Designing a nanobody against a four-helix bundle protein

The target is a four helix bundle protein, and the binder is a nanobody.

Target sequence: MAMRKDQIPDNKFTLPLDARELALYTRQITKNAKVFDLEIDASLPGQLRATADRIFFDIFGANDLRLDKPNEREERFKLQRHAVRLCTVLLAEIDMAKASYHLSGKRCSFWGNTVRDIRQRCRDWHESDAKRAKAL
Starting binder sequence: EVKLVESGGGLVQPGGSLRLSCAASGSIFFLTPMGWYRQTPGKQRDLVADIFRSGITNYGDSVKGRFTISRDNTKNTVYLQMNSLKPEDTAVYYCYGATLLRPKYWGQGTQVTVSS

Here is the predicted structure of the unmutated complex.
């Protein structure tokens, strides 16, 4: 085996695991009636969950598609780009939740920064894959 | 199991500099922000700085412009460069790592003392 650890980020490819954690956290917090009182807004908690779930599903699905097969490569890229767009949507939904439910600033900052971290890492993943695909 | 090992604390005069290091080992693949909190006697721990794997940083208001956090993902190590130190920066500095779902992981702490 000729793996070079100094050429790989210190994390193995953990992006699907991190997206799973985001989706699970979003489920936990939006089902907490003390934080998300449904009498204030019954629809936004479901939207937050659906968006976070789809981000995870897109990243998980993209990771299962092969870069070296043209038909799979195009779908892989579509899923990566869609996950990036959904991260932006989730940030807007978190902002709306902050305005609607008086969420703590620390919670919204950590939640939002986790989304931004995943978004940037997904962008980087797509760029890396695009460069690799040109060499195929 | 996660282990966080701090180093670099000590005694320094006002206006001086120190560099803290925190090396992470064990099952660290899920930690994305790593960083530092500090605590003075009788007070709660306050965020000093943290940094995500993507490079996103956050700083406490009292340290902005004076402290710089950085991350070497190949060594699983974060660094805190502390410049223009003031007596009010005196505290025990704790390395931490976190995810959304897990409690924060803490190092043992390192003392930083700024005095004449």
């Amino acid at each position: 085996m000729a793996m070079r650890k100094d050429q790989i980020p210190d994390n193995k490819f953990t992006l699907p695991l991190d997206a799973r954690e985001l989706a699970l956290y979003t489920r936990q917090i939006t089902k907490n009636a003390k934080v998300f009182d449904l009498e204030i807004d019954a629809s936004l908690p479901g939207q937050l969950r659906a968006t976070a779930d789809r981000i995870f599903f897109d990243i998980f699905g993209a990771n299962d598609l092969r870069l070296d097969k043209p038909n799979e490569r195009e779908e892989r890229f579509k899923l990566q780009r869609h996950a990036v767009r959904l991260c932006t949507v989730l940030l807007a939904e978190i902002d709306m939740a902050k305005a609607s439910y008086h969420l703590s600033g620390k919670r919204c900052s950590f939640w939002g920064n986790t989304v931004r971290d995943i978004r940037q890492r997904c962008r980087d993943w797509h760029e890396s894959d695009a460069k690799r695909a040109k060499a195929l | 199991e996660v282990k966080l090992v701090e180093s670099g604390g000590g005694l320094v005069q006002p206006g001086g500099s120190l560099r803290l290091s925190c090396a992470a080992s064990g099952s660290i693949f899920f930690l994305t922000p790593m960083g530092w909190y500090r605590q003075t006697p009788g007070k709660q721990r306050d965020l000093v700085a943290d940094i995500f794997r993507s490079g996103i940083t956050n700083y406490g208001d009292s340290v902005k412009g004076r402290f710089t956090i950085s991350r070497d993902n190949t060594k699983n190590t974060v660094y805190l460069q502390m410049n223009s130190l003031k007596p009010e920066d005196t505290a025990v500095y704790y390395c931490y790592g976190a995810t959304l779902l897990r409690p924060k992981y803490w190092g043992q702490g390192t003392q930083v003392t700024v005095s004449s």

Structures and outcomes alike are computed, not measured: each effect comes from comparing how a structure prediction model scores the interface before and after a change. Residues are numbered sequentially along each chain, not by an antibody scheme.

The first candidate carries two mutations, I56->L in the binder's second loop and T99->S in its third. In the starting design, I56 lies against the target's R116 and D117, while T99 only grazes E21 and F110. Provided I56->L and T99->S are present, the binder's hold on the target is predicted to tighten. L56 now rests on the target's N113, and S99 forms a hydrogen bond to E21. That new bond is a likely source of the gain, though the two mutations are not tested apart. Both are carried forward, and this candidate becomes the baseline.

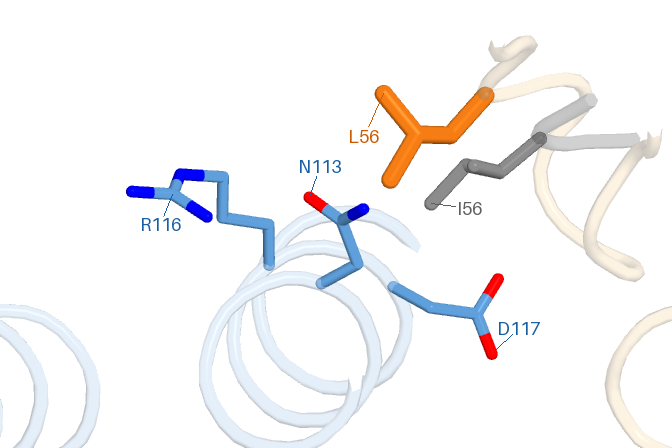
Close-up of I56->L, with the old side chain in gray, the new one in orange and the target's N113, R116 and D117 in blue. Here and below, any dashes link polar atoms that lie close in one sampled model; the description keeps to bonds found in a majority of the models.

The next candidate combines F30->L in the first loop with S99->G in the third. F30 makes only slight contact with the target's E21, the same residue that S99 holds by a hydrogen bond. The binder is altered by F30->L and S99->G, and its grip on the target is thereby much loosened, by prediction. L30 has no lasting contact, G99 merely brushes E21 and F110, and the neighboring L100 no longer reaches the target's W111. Glycine has no side chain with which to replace serine's hydrogen bond, which may explain part of the loss. The baseline stays.

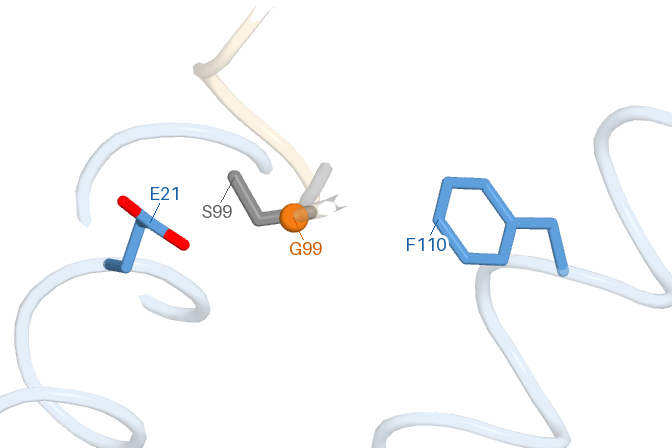
Close-up of S99->G, with the target's E21 and F110.

S99->G appears again, now with F29->L in the first loop. In the baseline, F29 sits against the target's L17, and S99 keeps its hydrogen bond to E21. As a variant of the running best, F29->L with S99->G is predicted to be a weaker binder of the target, though the drop is not among the large ones. L29 leans on T14 instead of L17, G99 has only a passing touch on F110, and L100 again loses W111. The missing hydrogen bond to E21 probably matters here too, but the share due to F29->L is unknown. Neither mutation is kept.

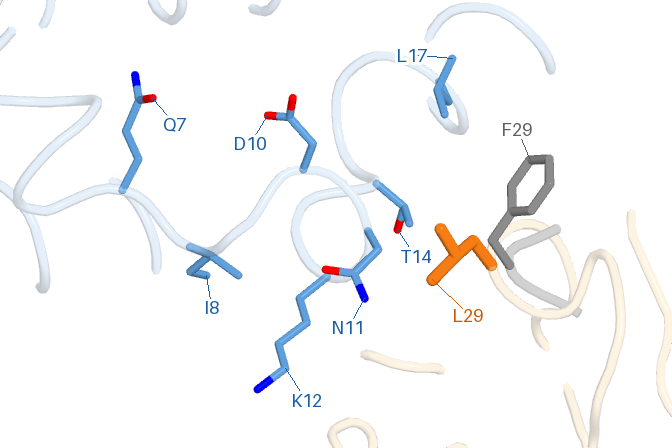
Close-up of F29->L, with nearby target residues including T14 and L17.

Another candidate pairs L56->M with L100->K. L56 rests on the target's N113. L100, in the third loop, is surrounded by the target's L22, Y25, F110, W111 and T114. Here L56->M and L100->K are examined together, and predicted binding to the target is greatly diminished by them. The model no longer places the binder with confidence, so no new contacts can be read. A likely reason is that lysine brings a positive charge into a largely greasy, aromatic setting. The baseline is unchanged.

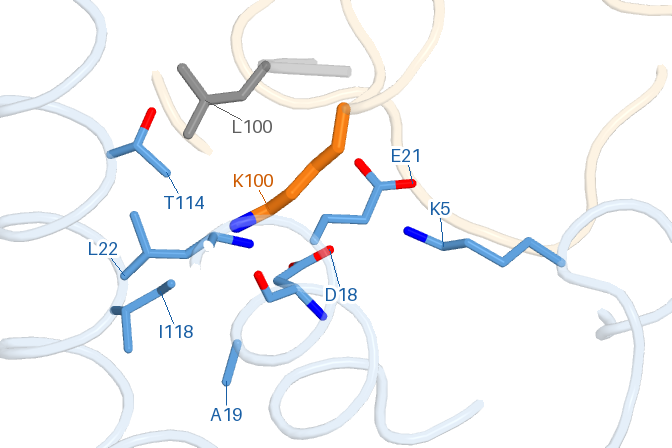
Close-up of L100->K, the variant laid onto the baseline's pose, with target residues including E21, L22 and T114.

F29->Q and L101->Y come next. F29 packs against the target's L17, and L101, beside L100 in the third loop, covers E21, L24 and Y25. In silico, F29->Q with L101->Y should lower affinity for the target. Y101 keeps all three of its predecessor's neighbors and adds Q28, and F30 moves onto L17, but Q29 makes only faint contact with D18. Polar glutamine is a poor substitute for phenylalanine beside a leucine, which may outweigh the added contacts. The candidate is set aside.

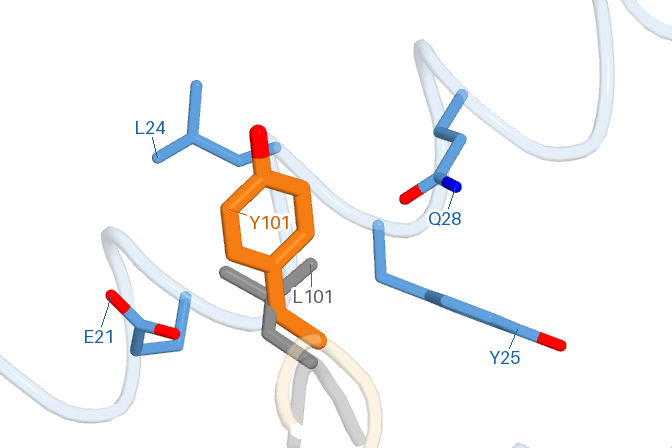
Close-up of L101->Y, with the target's E21, L24, Y25 and Q28.

The third loop is then changed twice, by A98->W and L101->M. A98 is small and just reaches the target's F110; L101 covers E21, L24 and Y25. A98->W with L101->M yields a binder that, compared to the running best, is predicted to grip the target far less firmly. On paper there are gains: W98 lies on F110, M101 keeps its neighbors and adds a hydrogen bond from its backbone to E21, and F30 meets L17. Yet F52 loses F110 and L100 loses W111. The bulk of tryptophan may push these better-placed side chains aside. The baseline stands.

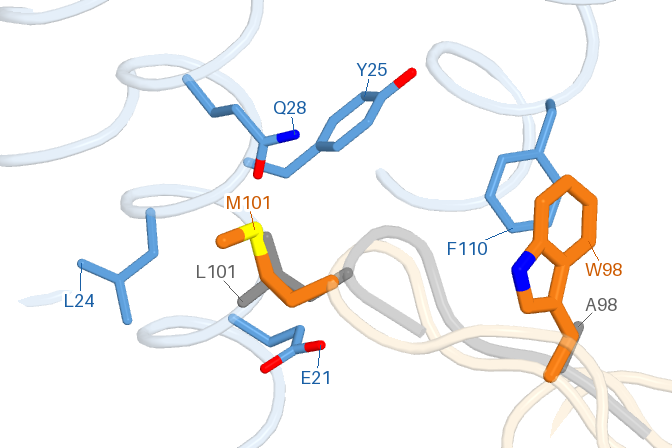
Close-up of A98->W and L101->M, with the target's E21, L24, Y25, Q28 and F110.

Two second-loop mutations follow, F52->I and L56->Y. F52 contacts the target's F110, N113, T114 and D117, while L56 lies on N113. Provided F52->I and L56->Y are present, the binder's hold on the target is predicted to loosen badly. The complex can't be placed reliably, so its contacts are unknown. Isoleucine lacks the aromatic ring that phenylalanine sets against F110, a plausible cause, although L56->Y may contribute. Neither is adopted.

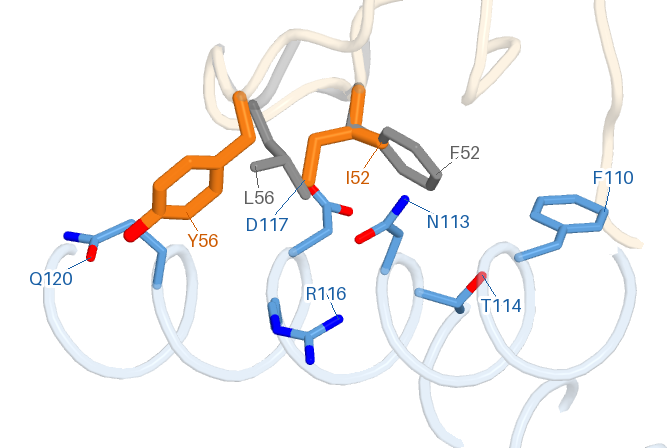
Close-up of F52->I and L56->Y, the variant laid onto the baseline's pose, with target residues including F110, N113 and D117.

The first loop now takes F29->Y and P33->A. F29 rests on the target's L17, and P33 on F110. The binder is altered by F29->Y and P33->A, and its grip on the target is thereby tightened, by prediction. Y29 touches T14 only lightly, and A33 stays against F110. The larger changes are elsewhere: T32 meets D18, A98 settles on F110, and the unchanged R53 forms a salt bridge with D18. That pairing of opposite charges probably helps, but which mutation brings it about is unclear. Both are carried forward in a new baseline.

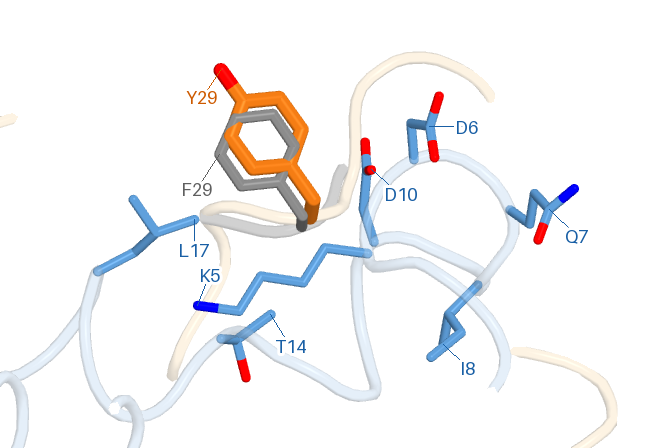
Close-up of F29->Y, with nearby target residues including T14 and L17.

L100->K returns, this time beside F52->L. F52 still spans the target's F110, N113, T114 and D117, and L100 still sits among L22, Y25, F110, W111 and T114. As a variant of the running best, F52->L with L100->K is predicted to be a much weaker binder of the target. Once more no trustworthy arrangement emerges. Lysine's charge is again ill suited to L100's greasy surroundings, though the loss of the ring at position 52 could count as well. The baseline is kept.

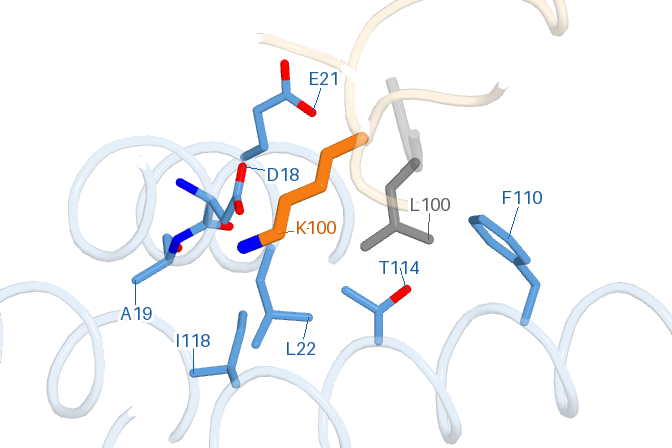
Close-up of L100->K, the variant laid onto the baseline's pose, with target residues including L22, F110 and T114.

Y29->G and F52->H are the next pair. Y29 has a light contact with the target's T14, whereas F52 holds its four neighbors, F110, N113, T114 and D117. Here Y29->G and F52->H are examined, and predicted binding to the target is severely diminished by them. The model finds no dependable placement. Histidine keeps a ring but is more polar than phenylalanine, so it probably suits F110 less well; the part played by glycine can't be separated. Both mutations are dropped.

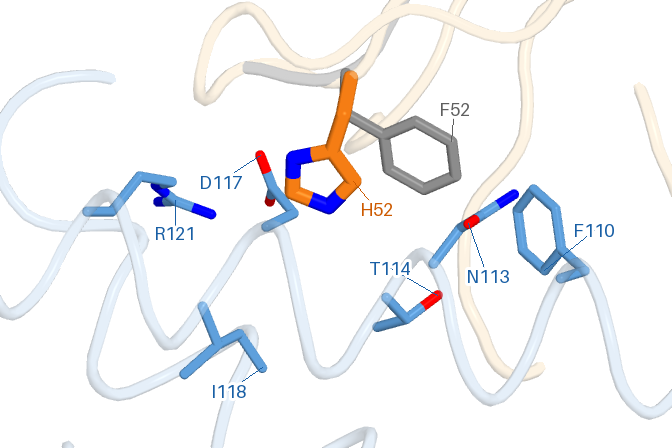
Close-up of F52->H, the variant laid onto the baseline's pose, with target residues including F110, N113 and D117.

F30->I is now joined by R53->K. F30 only skims the target's E21. R53 forms a salt bridge with D18, bonds to D117 through its backbone, and lies along R121, whose like charge is unfavorable. In silico, F30->I with R53->K should raise affinity for the target. I30 has no lasting contact, while K53 retains all of arginine's interactions, including the awkward closeness to R121, and adds a hydrogen bond to T14. That extra bond may account for the gain, with the effect of F30->I left open. Both mutations join the baseline.

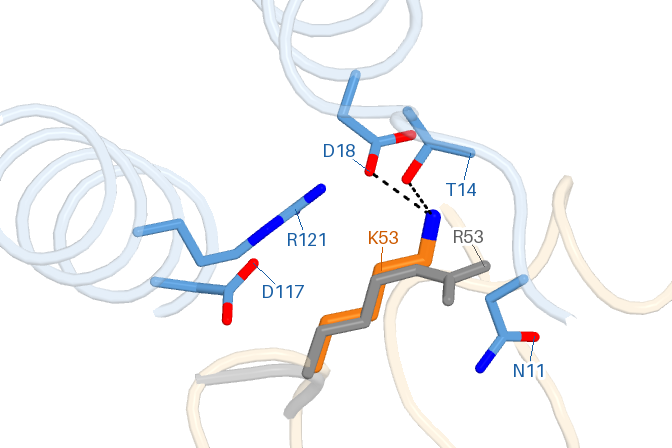
Close-up of R53->K, with the target's N11, T14, D18, D117 and R121.

The following candidate has F52->D and L100->I. F52 contacts the target's F110, N113, T114 and D117. L100 packs among L22, Y25, F110, W111 and T114, and its backbone now bonds to E21. F52->D with L100->I yields a binder that, compared to the running best, is predicted to grip the target far less firmly. No contacts can be trusted in the resulting model. Aspartate would put a negative charge near the target's own D117, a likely source of repulsion, and the milder L100->I can't be judged from this pair. The baseline remains.

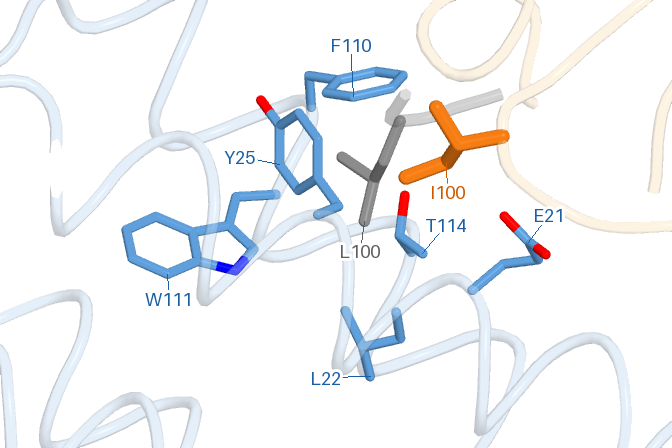
Close-up of L100->I, with the target's E21, L22, Y25, F110, W111 and T114.

F52->D is tried again, with L100->W in place of the isoleucine. The residues replaced have the same contacts as before: F52 with F110, N113, T114 and D117, and L100 with its greasy cluster and E21. Provided F52->D and L100->W are present, the binder's hold on the target is predicted to loosen severely. Again the model settles on no clear pose. The charge of D52 near D117 remains a sufficient explanation, so the result says little about tryptophan at position 100. Neither mutation is kept.

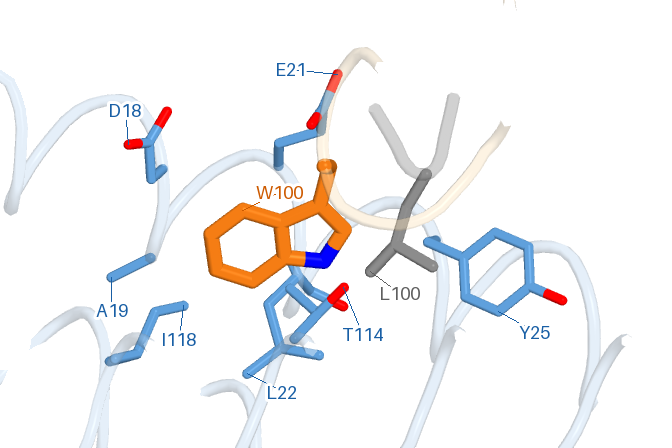
Close-up of L100->W, the variant laid onto the baseline's pose, with target residues including E21, L22 and Y25.

Two neighbors in the third loop change together, S99->D and L100->R. S99 has its hydrogen bond to the target's E21, and L100 its cluster of L22, Y25, F110, W111 and T114. The binder is altered by S99->D and L100->R, and its grip on the target is thereby greatly loosened, by prediction. The whole binder shifts. D99 finds no stable partner, R100 barely meets F110, and contacts from Y29 to L17 and from T32 to D18 disappear. Charged side chains probably fit poorly here, with D99 facing the like charge of E21 and R100 leaving a greasy site. The baseline holds.

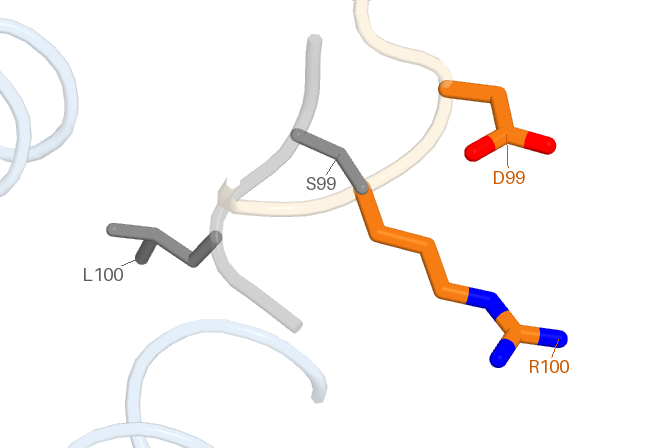
Close-up of S99->D and L100->R, the old binder laid onto the new pose, with no target residue close enough to be drawn.

F52->H comes back, now with L101->H. F52 touches the target's F110, N113, T114 and D117; L101 covers E21, L24 and Y25. As a variant of the running best, F52->H with L101->H is predicted to be a far weaker binder of the target. The model offers no credible pose. Both changes swap a greasy side chain for a more polar one, which likely weakens the packing, but their shares can't be divided. The candidate is not adopted.

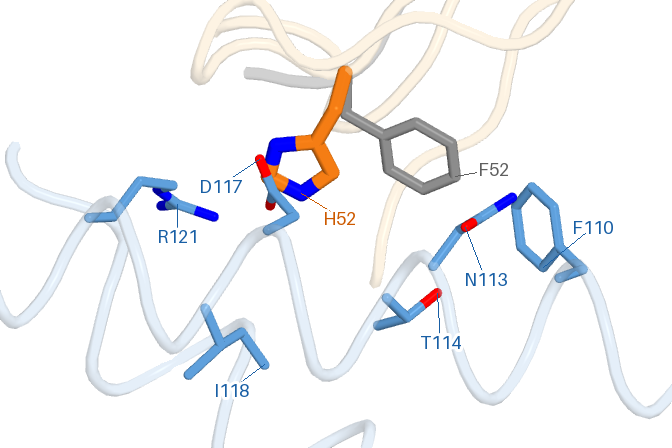
Close-up of F52->H, the variant laid onto the baseline's pose, with target residues including F110, N113 and D117.

F52->Y and L56->W enlarge two side chains in the second loop. F52 spans the target's F110, N113, T114 and D117, and L56 lies on N113. Here F52->Y and L56->W are examined, and predicted binding to the target is diminished by them, though not drastically. Y52 keeps every neighbor but T114, and W56 adds R116 to N113. Meanwhile A33 comes away from F110 and L100 from W111. The added bulk may disturb this close packing, whichever residue is responsible. The baseline is unchanged.

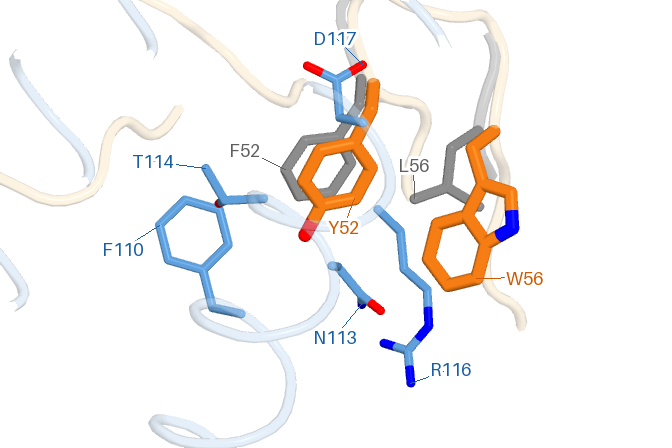
Close-up of F52->Y and L56->W, with the target's F110, N113, T114, R116 and D117.

The best design overall is therefore the baseline that carries F29->Y, F30->I, P33->A, R53->K, I56->L and T99->S. It is predicted to bind far more strongly than the starting design.

Final binder sequence: EVKLVESGGGLVQPGGSLRLSCAASGSIYILTAMGWYRQTPGKQRDLVADIFKSGLTNYGDSVKGRFTISRDNTKNTVYLQMNSLKPEDTAVYYCYGASLLRPKYWGQGTQVTVSS

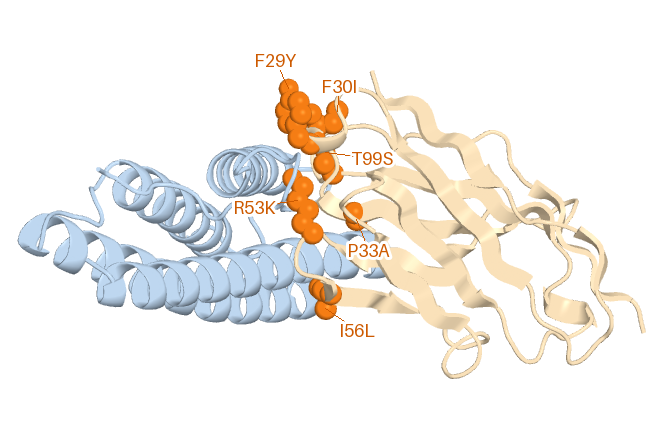
The whole final complex, with the target in pale blue, the binder in pale orange and the side chains that differ from the start as orange spheres.

What this target wants, as far as the predictions show, is a greasy center with polar and charged contacts around it. L100 and F52 carry that center, meeting at the target's F110. The predictions favor leucine at position 100: lysine and arginine both appear in candidates that fare far worse, while isoleucine and tryptophan are untested without a harmful partner. At position 52 they favor phenylalanine. Isoleucine, leucine, histidine and aspartate all accompany large losses, and tyrosine a smaller one, though always beside a second mutation. L101 also seems best left as leucine over E21, L24 and Y25.

Around the center, position 53 needs a positive charge to pair with D18, and lysine is the favored form. Position 99 needs a small side chain that can hydrogen bond to E21: serine serves, glycine loses the bond, and aspartate brings an unwelcome negative charge. S54 and N58, never varied, bond to D117 and N113. Position 56 suits leucine, and small alanines at 33 and 98 fit against F110. Tyrosine at 29 belongs to a favored pair, while position 30 has little contact and no clear rule. The things to avoid are charge in the greasy center, negative charge near E21 or D117, and added bulk where the packing is already close.